User: The target is a glutathione transferase from the fungal order Hypocreales, and the binder is a 67-residue minibinder. Glutathione transferases are enzymes that attach glutathione to other molecules.
Target sequence: MSQITLFTDSRVPCPQRLLLTIHELGLQIKDIREVDISKFEHKRPEILELNPFGAVPFIRDETYDPPLMLAESRAIARYLAQAYGSKDVSASLLPDPNDIVAIAKFEEAASIELTSFDAVANQLVFEELFKPYVLSDYPHSKNRDLI
Starting binder: MSREEARELIREFRRRNPDAVLLLYELGEIVYAAVLPERVARGEPLTEEAFREAFEEARRVVEEARQ

The predicted pose of the binder on its target:
Amino acid sequence: MSQITLFTDSRVPCPQRLLLTIHELGLQIKDIREVDISKFEHKRPEILELNPFGAVPFIRDETYDPPLMLAESRAIARYLAQAYGSKDVSASLLPDPNDIVAIAKFEEAASIELTSFDAVANQLVFEELFKPYVLSDYPHSKNRDLI
Amino acid sequence: MSREEARELIREFRRRNPDAVLLLYELGEIVYAAVLPERVARGEPLTEEAFREAFEEARRVVEEARQ
């Protein structure tokens, strides 16, 4: 059992990259805290104090003192893979931290993913799921069940 | 984008970046985003089961590209 609290809105899907990474790691999240974005809870002072960008998902990892507060699903996924992967799993997911060329290639690929592929995924989600379905009859998200 | 187009993108990305397996999971979101609209187009409701099935499809595609 980890010391991680995941702050998310269970009424919408958590970014699937984060859920897939958590699943690959076999990571058990200690606590999932609901932040209802439809009621603008992500913009309330208590959430802004934890994440000044006023967005979900973000984590609090109490393994450290002070706790690590980390936003951005891509950053969270990479942190989790590095910090919670078994040696074999982490080595299969991430470049060797001592191999500067592999790291450079990883960062190149990550930049291409962010600038070229993420836009496609966001457009699909917005046009096909968010506009016609999320704001009316969208079923309550069960992110907890996927983890 | 279609499900098959998403699969091909992930395969090509893996070919170009054999040591960046974590990024395949970041790309899995494209498969998830393609599967859900296809299910809706077939008249299937967006249920908890639909999200779970889309997640499993994304996981399978990433797993295949990993090998």
How does the starting design sit on the target?

Advisor: Everything here, the poses and the verdicts alike, is computed: each effect comes from scoring a predicted structure, and no experiment backs it. In the model, the binder's helix 2 lies at the center of the interface. Its Leu22, Leu23 and Leu27 meet target residues that include Leu93, Phe106, Ala109, Ala110 and Phe117. Helix 1 adds Leu9 and Phe13, both against the target's Phe117. Helix 3 brings Phe55 to the target's Leu19, Leu20 and His23. Polar contacts surround this oily core: binder Glu29 forms a salt bridge with target Arg17, binder Arg66 forms one with target Glu24, and binder Tyr25 hydrogen-bonds to that same Glu24. Binder Glu26 packs on target Arg17 and Arg74, but also lies near target Glu113, which carries the same charge.

User: Start with Glu48Asp, near the beginning of helix 3. The charge stays and the side chain gets shorter. How does it compare with the starting design?

Advisor: Glu48Asp is inferior by the score, so the starting design remains the incumbent. Glu48 has no steady contact with the target, and the model gives no trustworthy placement for the variant. The contacts therefore don't explain the loss.

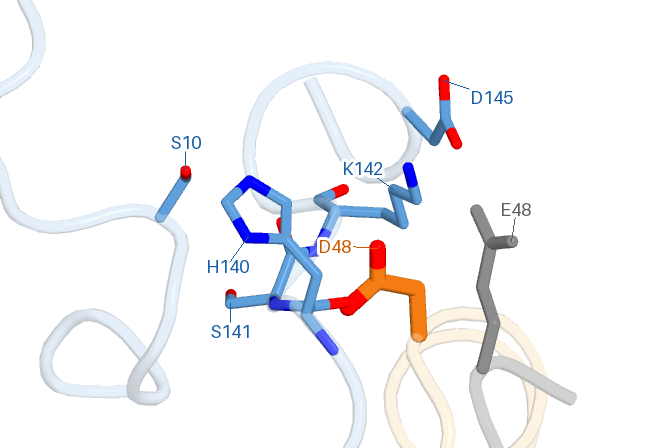
Glu48Asp laid onto the earlier design's pose, with the old side chain in gray, the new one in orange and target residues, among them Ser141 and Lys142, in blue. The close-ups each come from a single predicted structure, whose polar contacts are dashed; the text follows the consensus of the predictions, so the two can differ.

User: Next is Phe13Val on helix 1, an aromatic ring exchanged for a small branched side chain.

Advisor: This design is far inferior by the score, and the incumbent stands. Phe13 packs against the target's Phe117; with Val, the predicted complex is too uncertain for its contacts to be read. A likely reason is size, since Val offers much less oily surface to the target's ring.

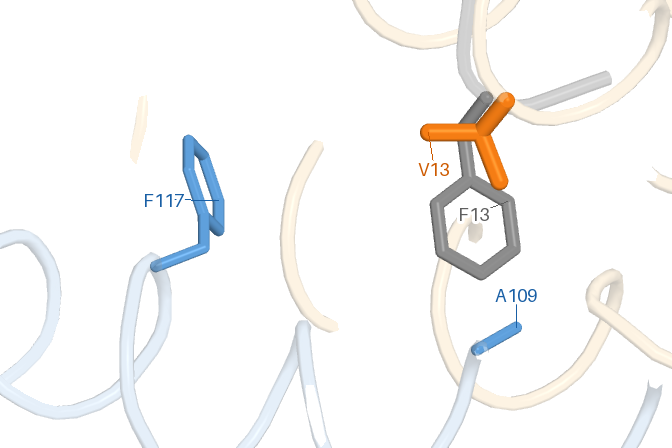
Phe13Val beside the target's Ala109 and Phe117.

User: What about Phe13Tyr at the same position? That keeps the ring and adds a hydroxyl.

Advisor: Phe13Tyr is also far inferior by the score, and the incumbent doesn't change. The ring that rested on target Phe117 is still there in kind, yet the model again loses confidence in the complex. The added polar group may be poorly suited to an oily contact. Taken with Val, this suggests that the position calls for both the size of Phe and its lack of polarity.

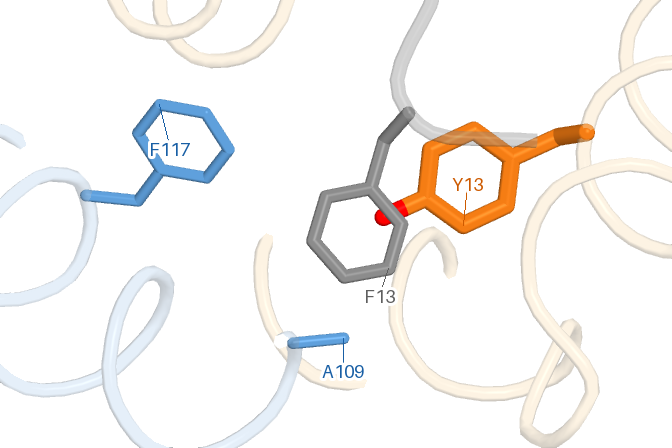
Phe13Tyr laid onto the earlier design's pose, beside the target's Ala109 and Phe117.

User: Now the far end of helix 3: Arg66Met, a charged side chain replaced by an oily one.

Advisor: By the score, Arg66Met is inferior to the incumbent, which is kept. Arg66 makes a salt bridge with the target's Glu24 and a hydrogen bond to its Ser92. Met can't form a salt bridge, which probably accounts for the loss, although the variant's own pose is too uncertain to show what replaces those contacts.

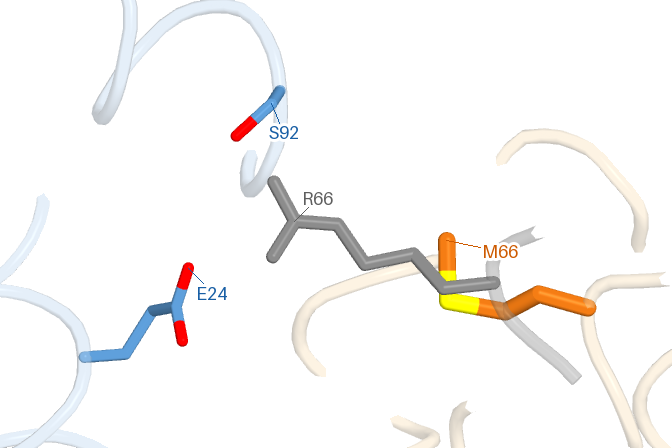
Arg66Met beside the target's Glu24 and Ser92.

User: Asn17Arg is in the loop between helices 1 and 2. How does a long, charged side chain do there?

Advisor: It is far inferior by the score, and the starting design is still the one to beat. Asn17 packs on the target's Ala109, a small residue. Arg is much larger and charged, so it may not fit against that surface; the model settles on no reliable arrangement for it.

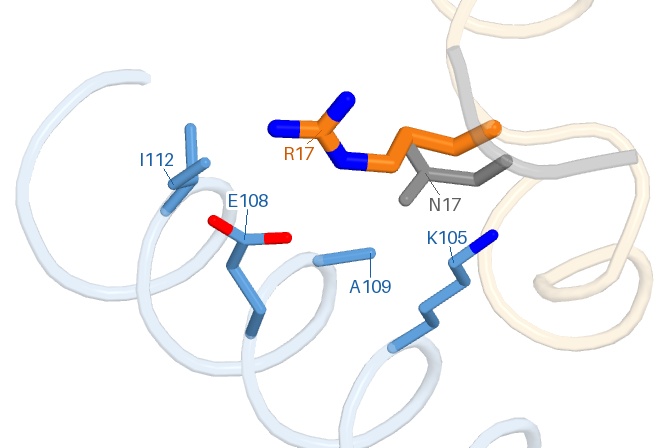
Asn17Arg with nearby target residues Lys105, Glu108, Ala109 and Ile112.

User: Leu27Arg puts a positive charge in the middle of helix 2. The target's Glu113 is close by. Does that help?

Advisor: No, Leu27Arg is far inferior by the score, and the incumbent holds. Leu27 packs on both Glu113 and Phe117 of the target. Arg could in principle pair with Glu113, but no dependable pose shows it doing so. The likely cost is a charge placed where an oily side chain had covered Phe117.

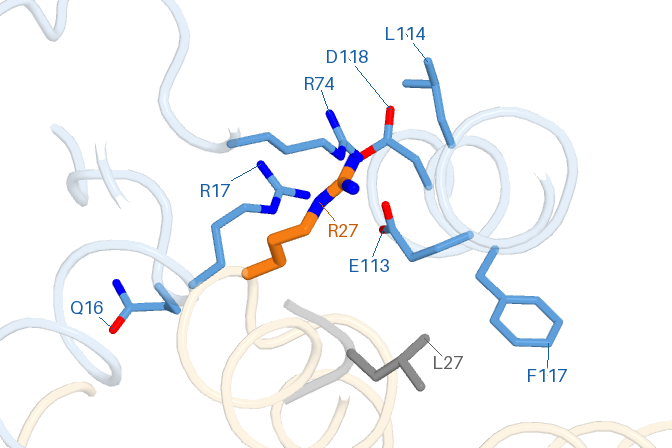
Leu27Arg laid onto the earlier design's pose, near target residues including Glu113 and Phe117.

User: Ala33Gly, further along helix 2, removes only a methyl group. Is that noticeable?

Advisor: Very much so: the design is far inferior by the score and isn't carried forward. Ala33 touches the target's Leu124, and Gly has no side chain to do that. Gly also tends to loosen helices, which may explain why so small a mutation leaves the predicted complex without a confident arrangement.

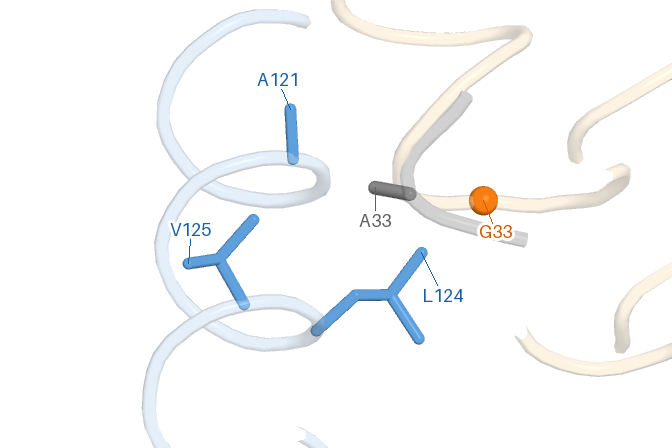
Ala33Gly laid onto the earlier design's pose, beside the target's Ala121, Leu124 and Val125.

User: On helix 3, Phe55Ser replaces a large ring with a small polar side chain.

Advisor: Phe55Ser is inferior by the score, leaving the incumbent in place. Phe55 covers the target's Leu19, Leu20 and His23. Ser is probably too small and too polar to cover those leucines, and the model can't place the variant with confidence.

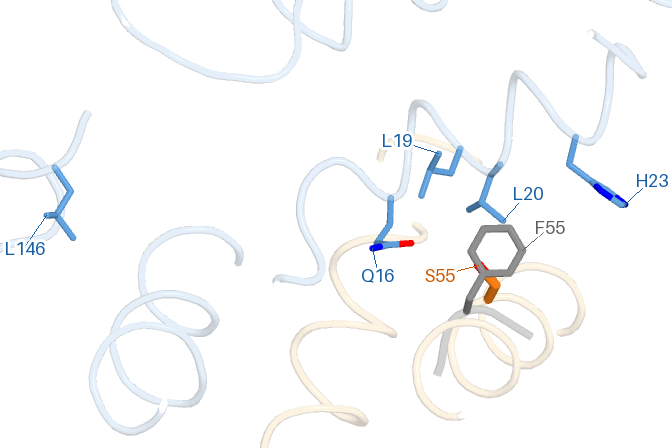
Phe55Ser with target residues including Leu19, Leu20 and His23.

User: Pro37Leu is toward the end of helix 2. How does it compare?

Advisor: Pro37Leu is superior by the score and becomes the new incumbent. Pro37 packs on the target's Glu128 and Leu129; Leu37 keeps both and adds Leu124, plausibly because its side chain is larger and more flexible. Elsewhere, binder Glu29 gains packing on target Pro13 and a hydrogen bond to the backbone of Cys14. Binder Leu46 and Phe51 lose their packing on Tyr133 and Pro13 respectively, so the gain isn't uniform.

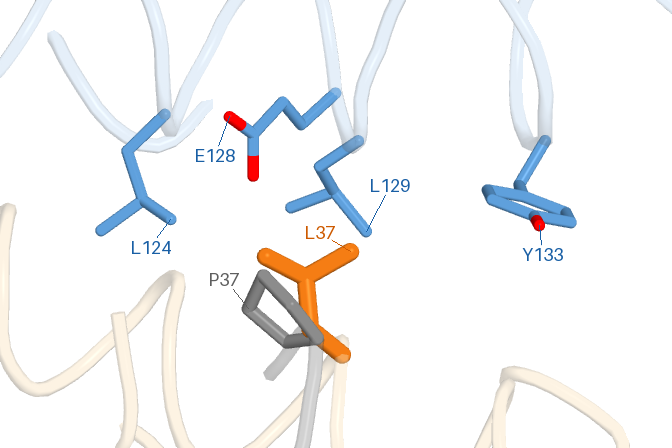
Pro37Leu with the target's Leu124, Glu128, Leu129 and Tyr133.

User: With Leu37 carried forward, try Gly28Phe on helix 2, from no side chain to a large ring.

Advisor: This one is inferior by the score, so the design with Leu37 alone stays the incumbent. That is despite more contact: Gly28 only grazes the target's Leu20, while Phe28 packs on Pro13, Gln16, Arg17 and Leu20. Binder Glu26 also gains a salt bridge with target Arg74. Against that, binder Phe13 loses its packing on Ala109 and Tyr25 loses its packing on Glu24. The bulky ring may disturb its neighbors more than its own contacts repay.

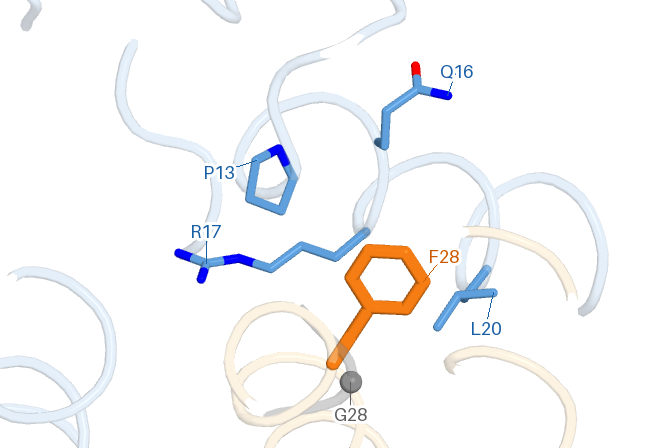
Gly28Phe among the target's Pro13, Gln16, Arg17 and Leu20.

User: Arg59Glu on helix 3 reverses a charge.

Advisor: Arg59Glu is far inferior by the score, and the Leu37 design is retained. Arg59 packs on the target's Leu20 and His23. Glu is shorter as well as oppositely charged, and either difference could matter; with no confident pose for the variant, the two can't be separated.

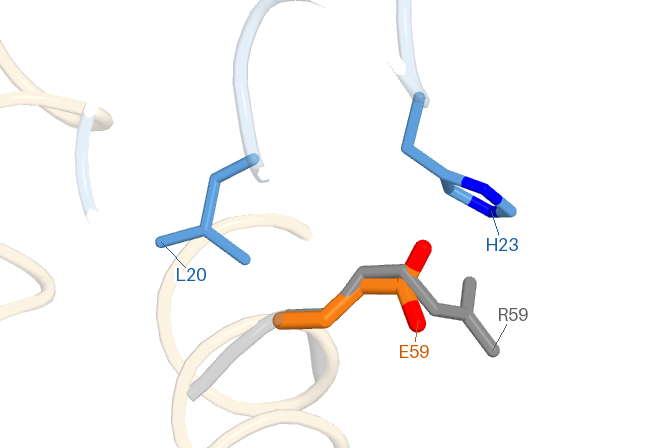
Arg59Glu beside the target's Leu20 and His23.

User: Glu29Ser on helix 2 takes away a charged side chain that forms a salt bridge with the target's Arg17. What happens?

Advisor: Glu29Ser is superior by the score and joins Pro37Leu in the incumbent. On its face this is surprising. Glu29 has the salt bridge with Arg17, a hydrogen bond to the backbone of Cys14, and packing on Pro13, Arg17 and Val125, whereas Ser29 makes only slight contact with the target. The changes nearby are more favorable: binder Glu26 gains a salt bridge with target Arg74, and Tyr32 gains packing on Arg11 and a hydrogen bond to its backbone. Perhaps the smaller side chain lets these neighbors settle better, but that is only an inference.

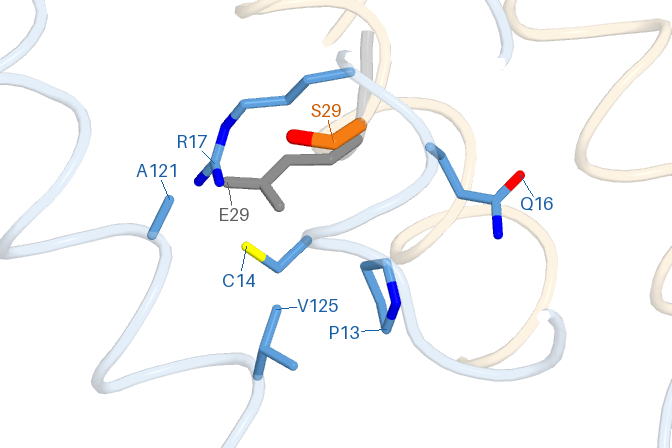
Glu29Ser with target residues including Pro13, Cys14, Arg17 and Val125.

User: On that incumbent, Leu46Tyr in the loop before helix 3 adds a ring and a hydroxyl.

Advisor: The design is inferior by the score, and the incumbent with Leu37 and Ser29 remains. Leu46 packs on the target's Tyr138. Tyr46 instead packs on Tyr133 and Val134 and hydrogen-bonds to the backbone of Arg11. Binder Tyr32, however, loses its own hydrogen bond and packing at Arg11, so the new side chain seems to take over a contact rather than add one.

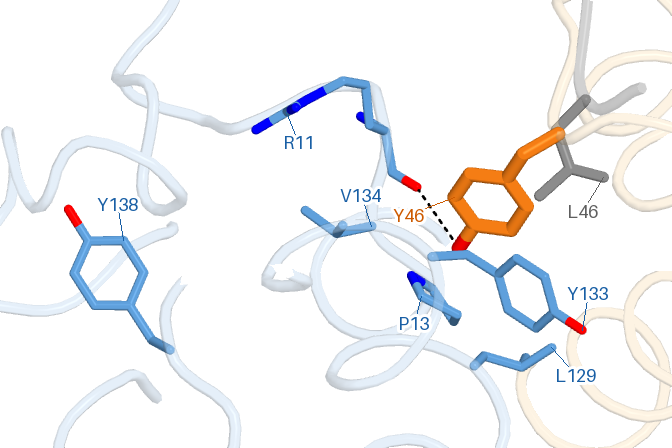
Leu46Tyr with target residues including Arg11, Tyr133, Val134 and Tyr138.

User: Leu36Ile on helix 2 is a subtle one, with the same atoms branched differently.

Advisor: Even so, Leu36Ile is inferior by the score, and the incumbent is unchanged. Both side chains pack on the target's Leu129, so the direct contact doesn't explain the result. Binder Glu26 does lose its salt bridge with target Arg74, though its backbone gains a hydrogen bond to Arg17 and Leu22 gains packing on Phe106. The balance of these shifts is unclear.

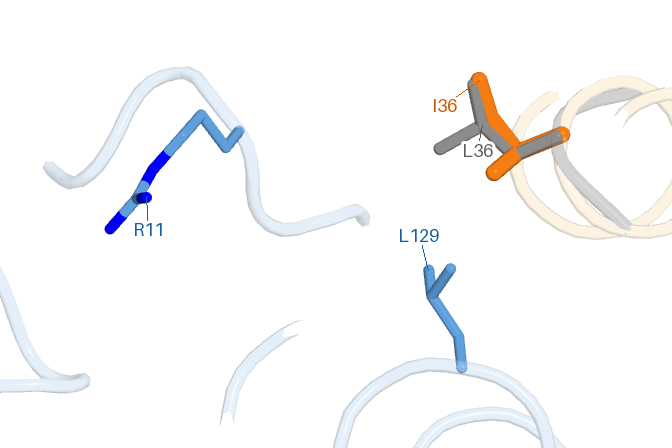
Leu36Ile beside the target's Arg11 and Leu129.

User: And Phe51Val, near the start of helix 3?

Advisor: Phe51Val is inferior by the score and is set aside. Phe51 packs on the target's Arg11 and Ser141, while Val51 keeps no steady contact, most likely because it is too small to reach. Binder Glu26 also loses its salt bridge with Arg74, and Ala33 its packing on Pro13.

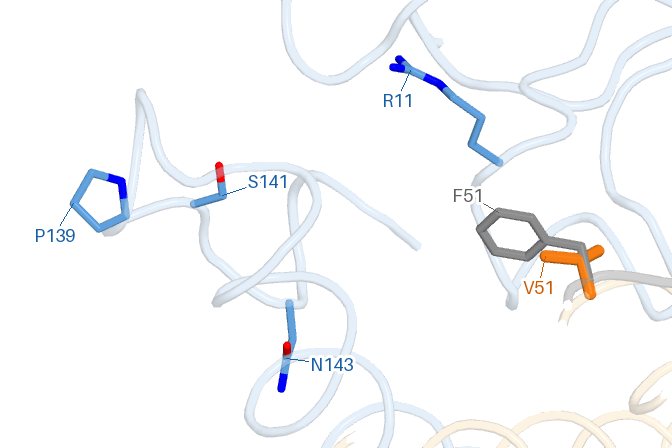
Phe51Val with the target's Arg11, Pro139, Ser141 and Asn143.

User: Return to position 46 with Leu46Phe, which has a ring but no hydroxyl.

Advisor: It too is inferior by the score, so Leu46 stays in the incumbent. Phe46 exchanges the contact with the target's Tyr138 for packing on Leu129 and Tyr133. As with Tyr46, binder Tyr32 loses its packing on Arg11; Ala33 also loses Pro13. A ring at this position may simply be too bulky for its neighbors.

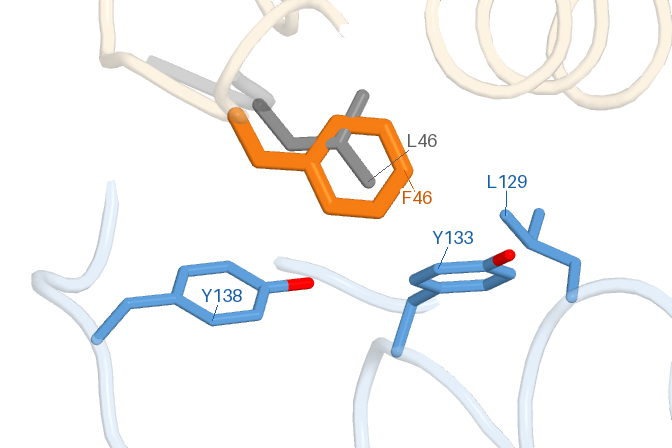
Leu46Phe beside the target's Leu129, Tyr133 and Tyr138.

User: Position 48 again, this time with the charge reversed: Glu48Lys.

Advisor: Glu48Lys is inferior by the score, and the incumbent keeps its Glu. Glu48 only brushes the target's Lys142, and Lys48 has no steady contact. Like charges might seem to explain this, but Asp48, which keeps the negative charge, is inferior as well. Some contacts elsewhere are gained and others lost, so the cause stays open.

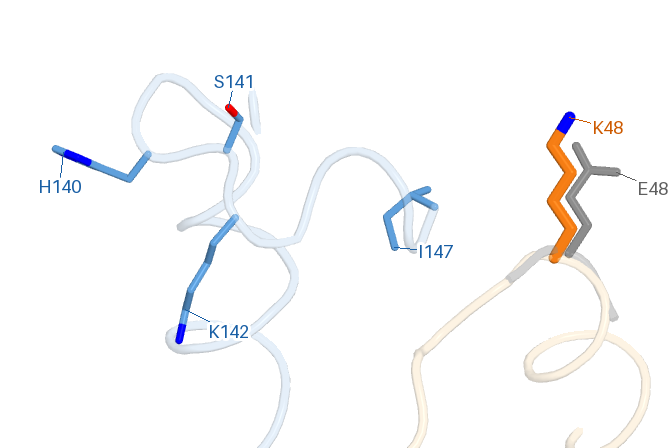
Glu48Lys near the target's His140, Ser141, Lys142 and Ile147.

User: Glu26Met is in the middle of helix 2. It gives up the salt bridge with the target's Arg74 for an uncharged, flexible side chain. Does that pay?

Advisor: Yes: Glu26Met is far superior by the score and becomes the incumbent. Glu26 packs on the target's Arg17 and Arg74 and pairs with Arg74, but it also lies near the like-charged Glu113. Met26 keeps the packing on both arginines and adds Ala77, and binder Leu22 gains packing on Phe106. The probable reason is that an oily side chain suits this surface better than a charged one, even at the price of a salt bridge.

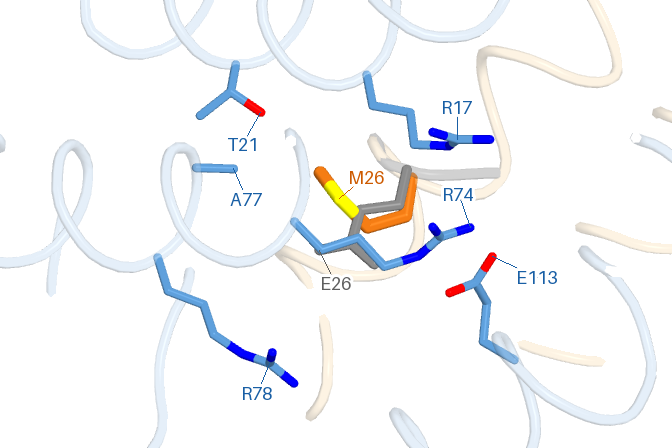
Glu26Met with target residues including Arg17, Arg74, Ala77 and Glu113.

User: So which design is best overall, and how does it compare with the start?

Advisor: The best is this last incumbent, which combines Pro37Leu, Glu29Ser and Glu26Met. It is far superior to the starting design by the score, and its predicted interface is confident.
Best design: MSREEARELIREFRRRNPDAVLLLYMLGSIVYAAVLLERVARGEPLTEEAFREAFEEARRVVEEARQ

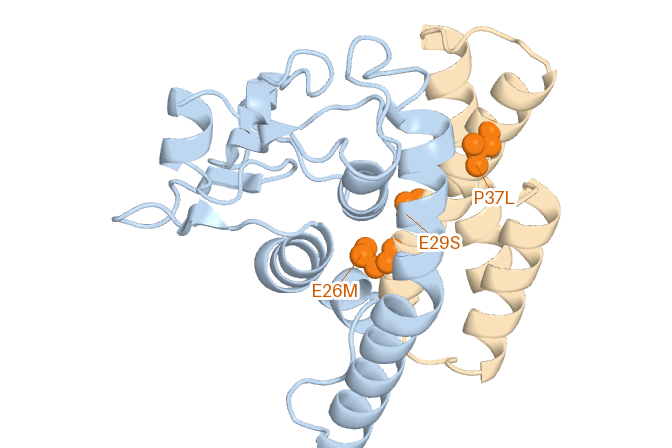
The whole final complex, with the target in pale blue, the binder in pale orange and the side chains that differ from the start shown as orange spheres.

User: What does this target want from a binder, then?

Advisor: The predictions favor an oily core on helices 1 and 2. Position 13 needs Phe, since both a smaller side chain and a hydroxylated ring are far inferior. Position 27 favors Leu over a charged Arg, and position 26 favors Met, which lies along the target's Arg17 and Arg74 and reaches Ala77. Position 37 favors Leu over Pro, against the target's Glu128 and Leu129.

Some places call for restraint. Ser is favored over Glu at 29, Gly over Phe at 28, and Leu over either aromatic ring at 46. Ala33 should keep its methyl group, Leu36 is favored over Ile, and Asn17 over a bulky Arg.

On helix 3, the predictions favor large rings at 51 and 55, and Arg at 59 and 66, where Arg66 pairs with the target's Glu24. Glu48 is best left alone, though the contacts don't show why.

Two habits are worth avoiding. One is counting contacts: Phe28 gains several and is still inferior. The other is treating every salt bridge as essential: replacing Arg66 is costly, yet replacing Glu29 or Glu26 is favorable. What matters is how a side chain suits its surroundings, and all of this remains a prediction until it is tested.